The target is an EthD domain-containing protein from leotiomyceta.

Target sequence: MAASNPSRQLLCLTMLGYKKPGLTEEELCSFQVCQHSQLVCGLMEKYGVVRYSITHNAAKPMNLLPRVFDPKYVEFSDYDFIVQIIIPNLDVFFALKEDPVYQERVAMDHLNFADRSSPSRKTRMSLGYVHEIIRDGKVVYVDAVEPECQIYNNLLSDQGKFIAADA

Starting minibinder: HLTEAQRRALRIARRMLEVAREEGDEEATRLLEAFLAGDPDAAEELIEEVLRGTFGFTPENVERIKRDAIEAVRQ

Every structure and outcome here is computed rather than measured, and each effect comes from comparing predicted interfaces.

## Candidate 1

So here's the deal with G56Y/F57T: it is predicted to bind worse than the starting design. The swaps put a ring on a flexible glycine in the binder's loop and take one from its neighbour. Neither design settles into a reliable position on the target, so contacts can't explain the drop. The start remains the incumbent.

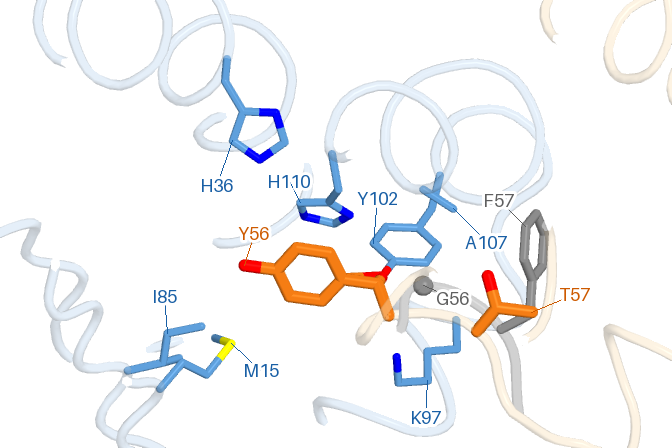
G56Y/F57T near target K97, Y102, A107 and H110, with old side chains gray, new ones orange and target residues blue. Throughout, dashed lines are the polar contacts of just the one model drawn; the discussion ignores those that don't recur across predictions.

## Candidate 2

The predicted grip of V19L/E33Q/F57Y/T58S is looser than the incumbent's. These are mild swaps in helix 1, helix 2 and the loop. The placement is still uncertain, so none can be singled out, and all are dropped.

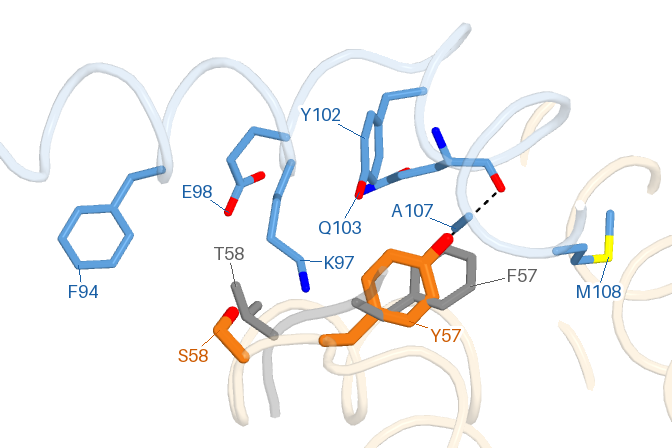
F57Y/T58S with target K97, Q103, A107 and M108.

## Candidate 3

F57V/R64K yields a binder expected to hold the target less firmly. It shrinks the loop's aromatic residue and shortens a positive side chain on helix 4. Again there is no trustworthy complex to interpret, and the start stays.

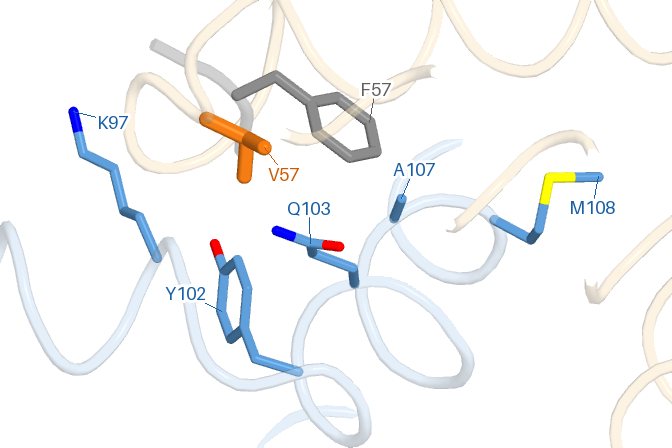
F57V with target Q103, A107 and M108.

## Candidate 4

The thing to know about F57Y/N61I is that it strengthens the predicted interaction. The binder now has a defined position. Y57 lies against target Q103, A107 and M108 and hydrogen bonds to the Q103 backbone, while I61 on helix 4 rests on target K97, E98 and Q103.

Tyrosine offers both a ring and a hydroxyl, and isoleucine can cover the carbon stretches of long polar side chains. F57Y did not suffice in candidate 2, so I61 may matter, though the other swaps there cloud the comparison. This becomes the incumbent.

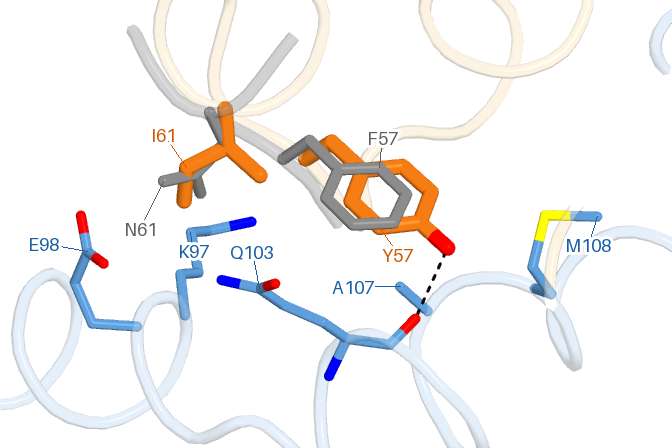
F57Y/N61I with target K97, E98, Q103, A107 and M108.

## Candidate 5

When E23D/R64K is introduced, the modelled complex is about as tight as before. On helix 1, E23 forms salt bridges with target K20 and R116, whereas the shorter aspartate reaches only K20. On helix 4, lysine loses arginine's bridge to target E98. Those two lost bridges seem dispensable here, at least with both charges preserved. The incumbent stays.

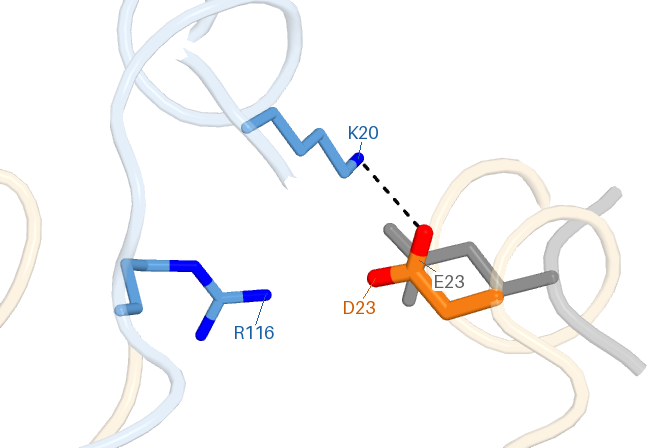
E23D with target K20 and R116.

## Candidate 6

Introduced into the binder's loop, T54I/F55P greatly improves the predicted affinity. T54 only grazes target A107 and H110, but isoleucine sits against both and adds L111. Proline keeps position 55's backbone hydrogen bond to target K97 and its contact with M125, trading T123 for H110. Binder R15 gains a hydrogen bond to the target's R105 backbone, while G56 loses one to K97.

Plausibly isoleucine fills a greasy patch while proline stiffens the loop, but their shares can't be separated. Both are carried forward.

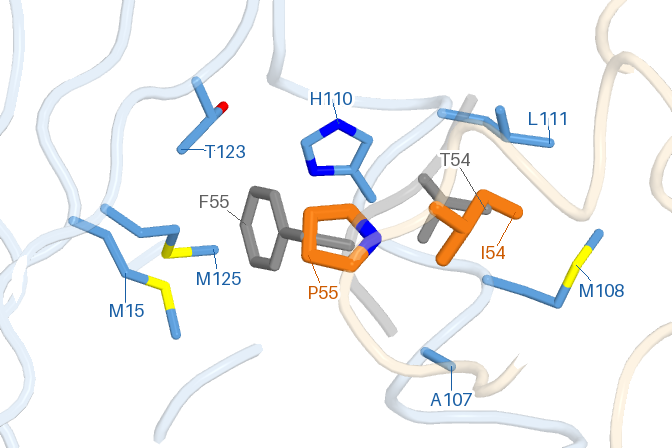
T54I/F55P with target A107, H110, L111, T123 and M125.

## Candidate 7

With V50T/E60A, predicted binding is far worse. V50 on helix 3 leans on target L111, and the similarly shaped but more polar threonine hardly reaches it. Position 60 on helix 4 makes no lasting contact either way, and binder G56 regains its bond to target K97. These small shifts don't explain so large a loss. The incumbent stands.

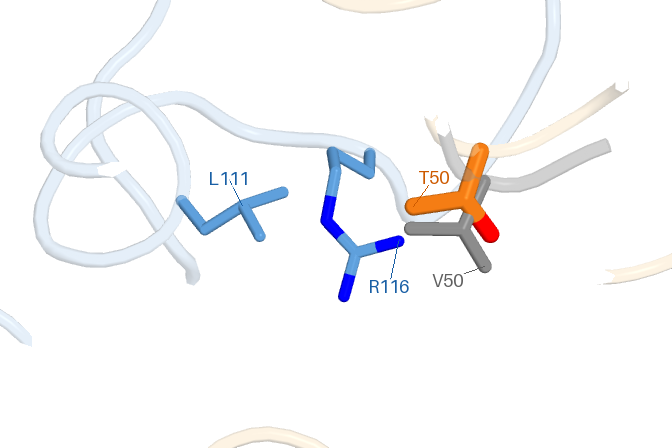
V50T with target L111 and R116.

## Candidate 8

The expected grip of R8E/V19P/G53F/I61L is much looser, with no reliable placement left. In the incumbent, helix 1 sets R8 against target P100 and E104, and V19 against L111. G53 brushes target H110, and I61 covers K97, E98 and Q103. A negative charge beside E104, a proline within a helix or extra bulk at 53 could each do harm. None is kept.

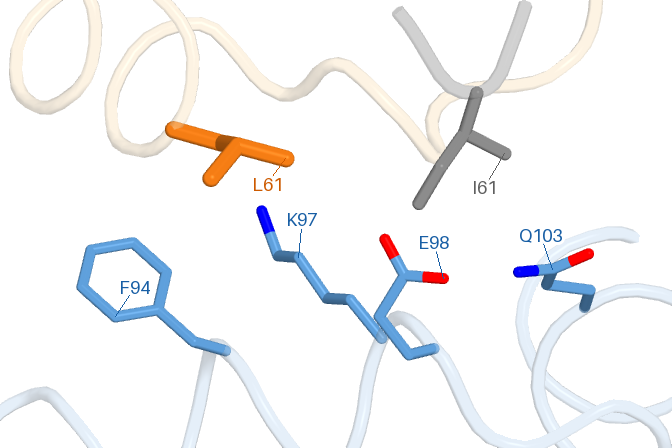
I61L, laid onto the earlier design's pose, with target K97, E98 and Q103.

## Candidate 9

R15I/Y57F/I61L/R64S yields a binder predicted to grip far less firmly. I15 still touches target M108 but lacks arginine's salt bridge to D109 and hydrogen bond to R105. F57 loses the Q103 hydrogen bond and the M108 contact, L61 retains only Q103, and S64 gives up E98. Binder P55 also loses its bond to target K97. The cumulative loss of polar anchors is a likely cause, and the incumbent stays.

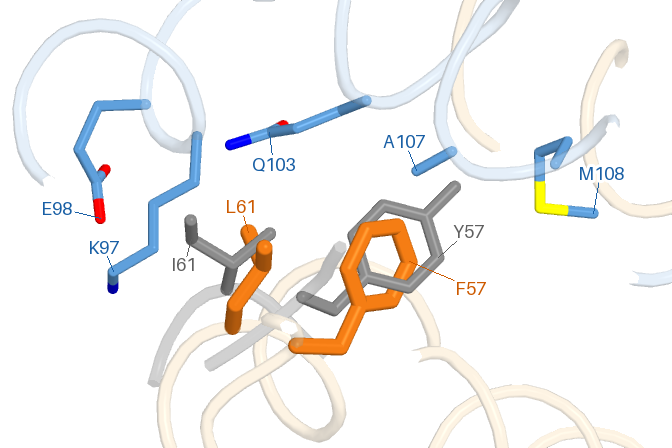
Y57F/I61L with target K97, E98, Q103, A107 and M108.

## Candidate 10

L51Y/I54F greatly weakens the modelled interaction, and the binder no longer docks convincingly. L51 on helix 3 only skims target M108, while I54 fits against A107, H110 and L111. Two rings may be more than this space can hold, so the incumbent carries on.

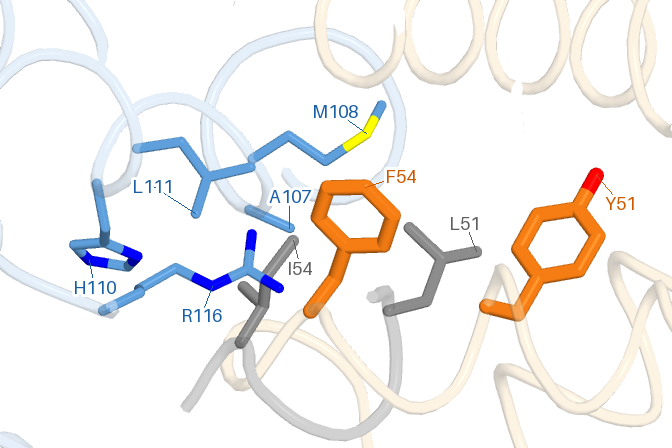
L51Y/I54F with target A107, M108, H110 and L111.

## Candidate 11

When M16I/E45D/V50M/I61Q is introduced, the predicted complex is much weaker. Position 16 still just brushes target M108, and 45 makes no lasting contact. M50 leaves target L111 for R116. Q61 hydrogen bonds to target E98 and the K97 backbone but no longer rests on Q103, and binder R15 loses its bond to R105. The new hydrogen bonds apparently don't repay what is lost, and the swaps are dropped.

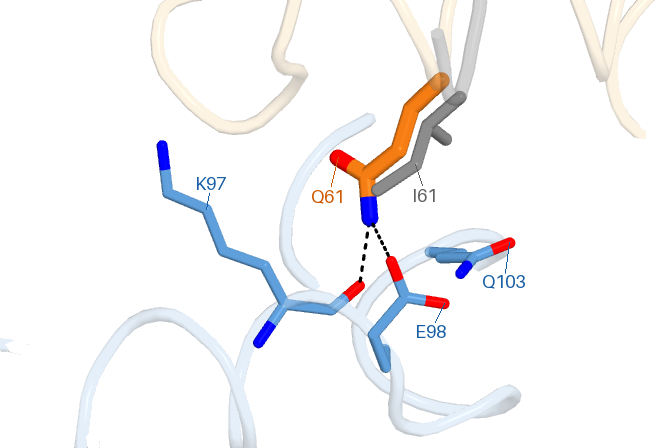
I61Q with target K97, E98 and Q103.

## Candidate 12

E23Q/R64Y leaves the predicted affinity badly compromised and the placement uncertain. It removes the charges that pair with target K20, R116 and E98. Since candidate 5 kept both charges and fared about the same as its incumbent, charge may matter more than any particular bridge, though tyrosine's bulk could also contribute. The incumbent stays.

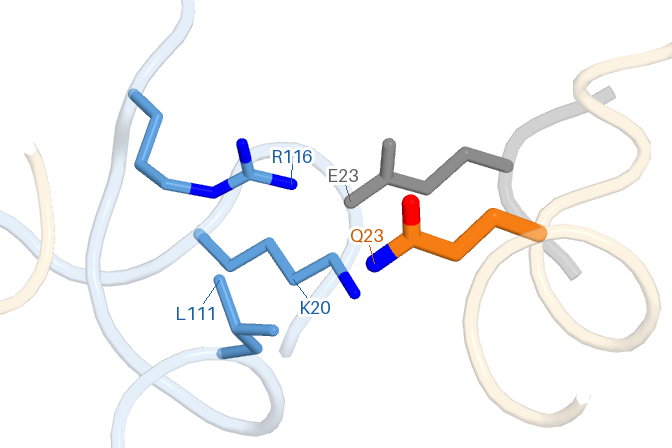
E23Q with target K20 and R116.

## Candidate 13

Here's the deal with R11H/P55D: it is expected to bind far worse. On helix 1, histidine still touches target E104 but loses arginine's salt bridge. D55 keeps the K97 and M125 contacts and hydrogen bonds to H110. Elsewhere, binder R15 loses its links to target R105 and D109, and V50 slips off L111. Giving up proline's rigidity, or placing a charge beside methionine, may unsettle the wider interface. Neither swap is kept.

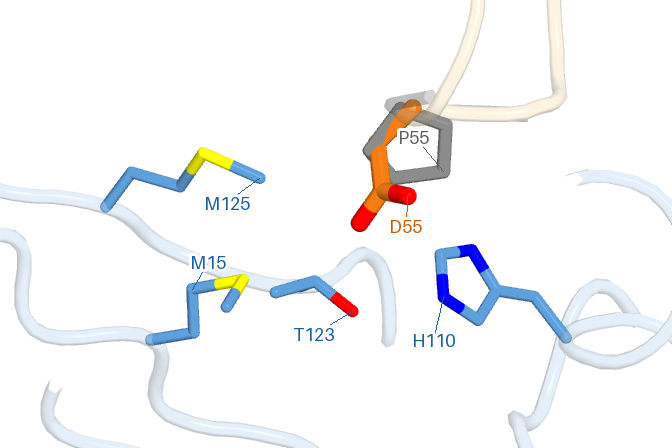
P55D with target H110, T123 and M125.

## Candidate 14

The modelled grip of R15N/Y57I is far looser, with no dependable docking. Asparagine lacks the charge and reach that let R15 engage target R105, M108 and D109. Isoleucine cannot make Y57's hydrogen bond to target Q103. As in candidate 9, both anchors go together, so their separate worth is unknown. The incumbent holds.

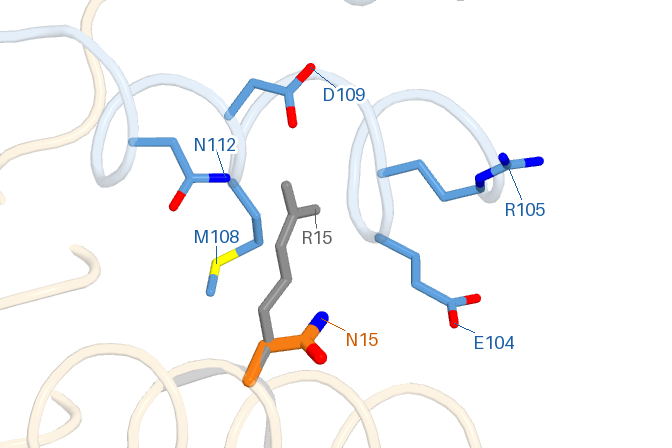
R15N, laid onto the earlier design's pose, with target R105, M108 and D109.

## Candidate 15

R11S/L31Q/V50T/E60A yields a binder predicted to grip more firmly. S11 stays against target E104, replacing the salt bridge with a hydrogen bond, and binder R15 now also lies along target D109. T50 keeps the contact with target L111, while Q31 on helix 2 and A60 make no lasting contact.

V50T/E60A alone fared far worse in candidate 7, so R11S, L31Q or both must change the picture. Perhaps the small serine lets helix 1 seat better. All four enter the incumbent.

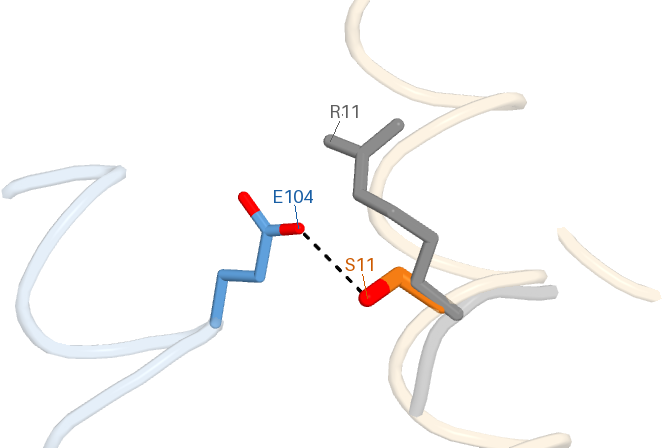
R11S with target E104.

## Candidate 16

The thing to know about V19F/P55F/I61V/A72V is that it sharply weakens the predicted interaction, leaving no reliable complex. It enlarges the residue facing target L111, removes the proline beside H110 and M125, and trims the one over K97, E98 and Q103. A72 on helix 4 has no steady partner. F55 was compatible with docking in candidate 4, so it is unlikely to be the whole story. The incumbent stays.

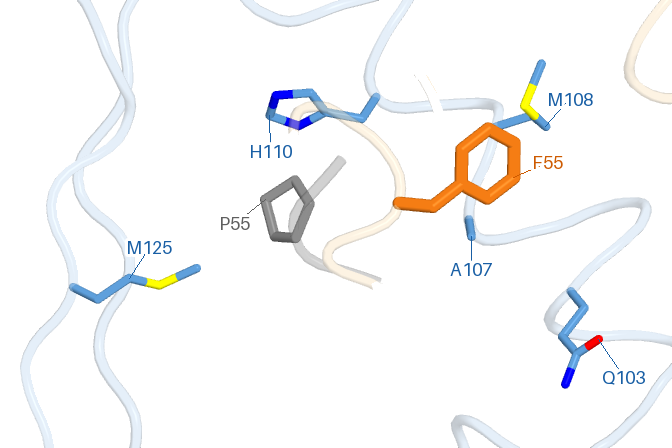
P55F, laid onto the earlier design's pose, with target H110 and M125.

## Candidate 17

When I12W/R64N is introduced, the computed complex is far weaker and its arrangement uncertain. I12 on helix 1 nestles against target E104 and M108, where tryptophan is probably too large. Asparagine also removes the charge facing target E98. Both swaps are dropped.

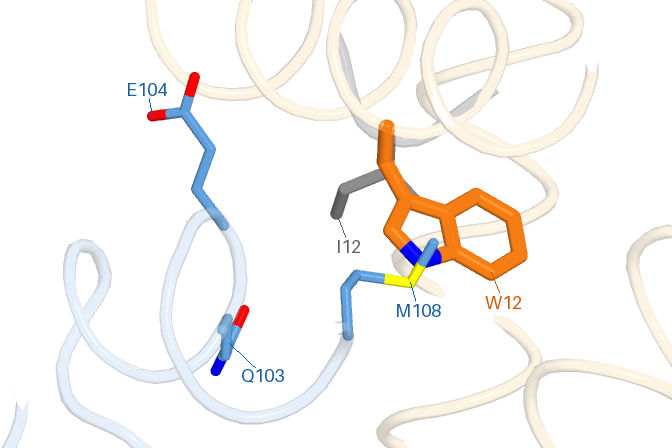
I12W, laid onto the earlier design's pose, with target E104 and M108.

## Candidate 18

Introduced into the binder, E22M/E23L/L51I/R52Q greatly reduces the expected affinity, and the placement becomes unreliable. E22 and L51 only graze target N112 and M108 respectively, and R52 has no steady partner. Losing E23's salt bridges to target K20 and R116 is the most obvious suspect, though it is not isolated. The incumbent stays.

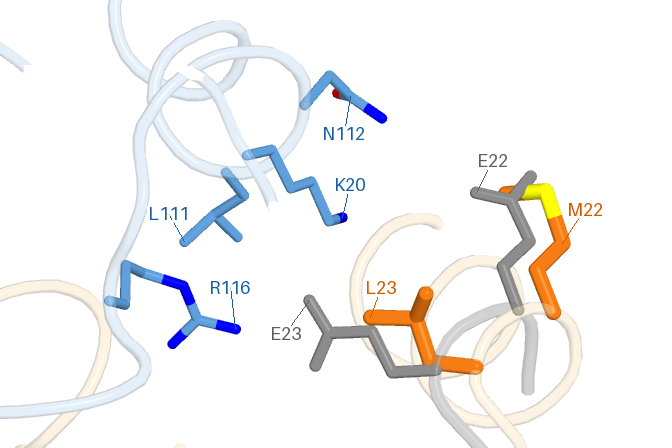
E22M/E23L, laid onto the earlier design's pose, with target K20, N112 and R116.

## What this target wants

The best design is candidate 15, which carries R11S/L31Q/V50T/T54I/F55P/F57Y/E60A/N61I. It has a confidently modelled interface and is predicted to bind far better than the start.

Final sequence: HLTEAQRRALSIARRMLEVAREEGDEEATRQLEAFLAGDPDAAEELIEETLRGIPGYTPAIVERIKRDAIEAVRQ

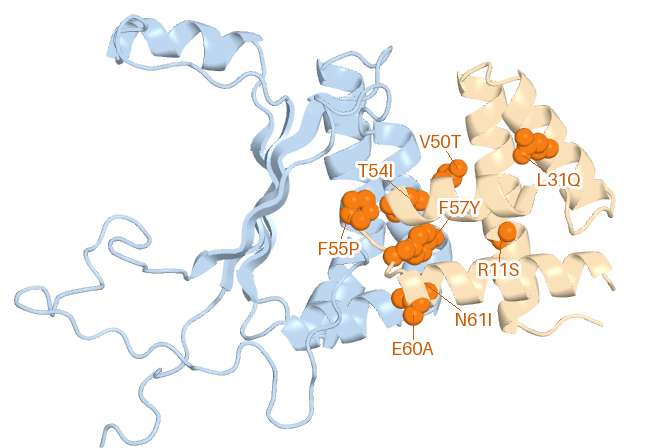
The final complex, with the target pale blue, the binder pale orange and side chains that differ from the start as orange spheres.

The predictions favor snug, mostly nonpolar coverage of target A107, M108, H110 and L111. Binder I12, V19, I54 and P55 supply it, with T50 beside L111 and P55 also reaching M125. They favor tyrosine at 57, combining a ring with a hydrogen bond to the target's Q103 backbone, and isoleucine at 61 across K97, E98 and Q103.

Around that core they favor complementary polar groups. Binder R15 engages target R105, D109 and N112, while R8 and S11 meet E104. A negative residue at 23 faces target K20 and R116, and a positive one at 64 suits the neighbourhood of E98.

They disfavor large rings at 12, 19 and 54, replacing P55 or I61, and removing the charges at 15, 23 and 64. These lessons all come from combined swaps, and V50T/E60A shows that the same change can fare very differently depending on what accompanies it.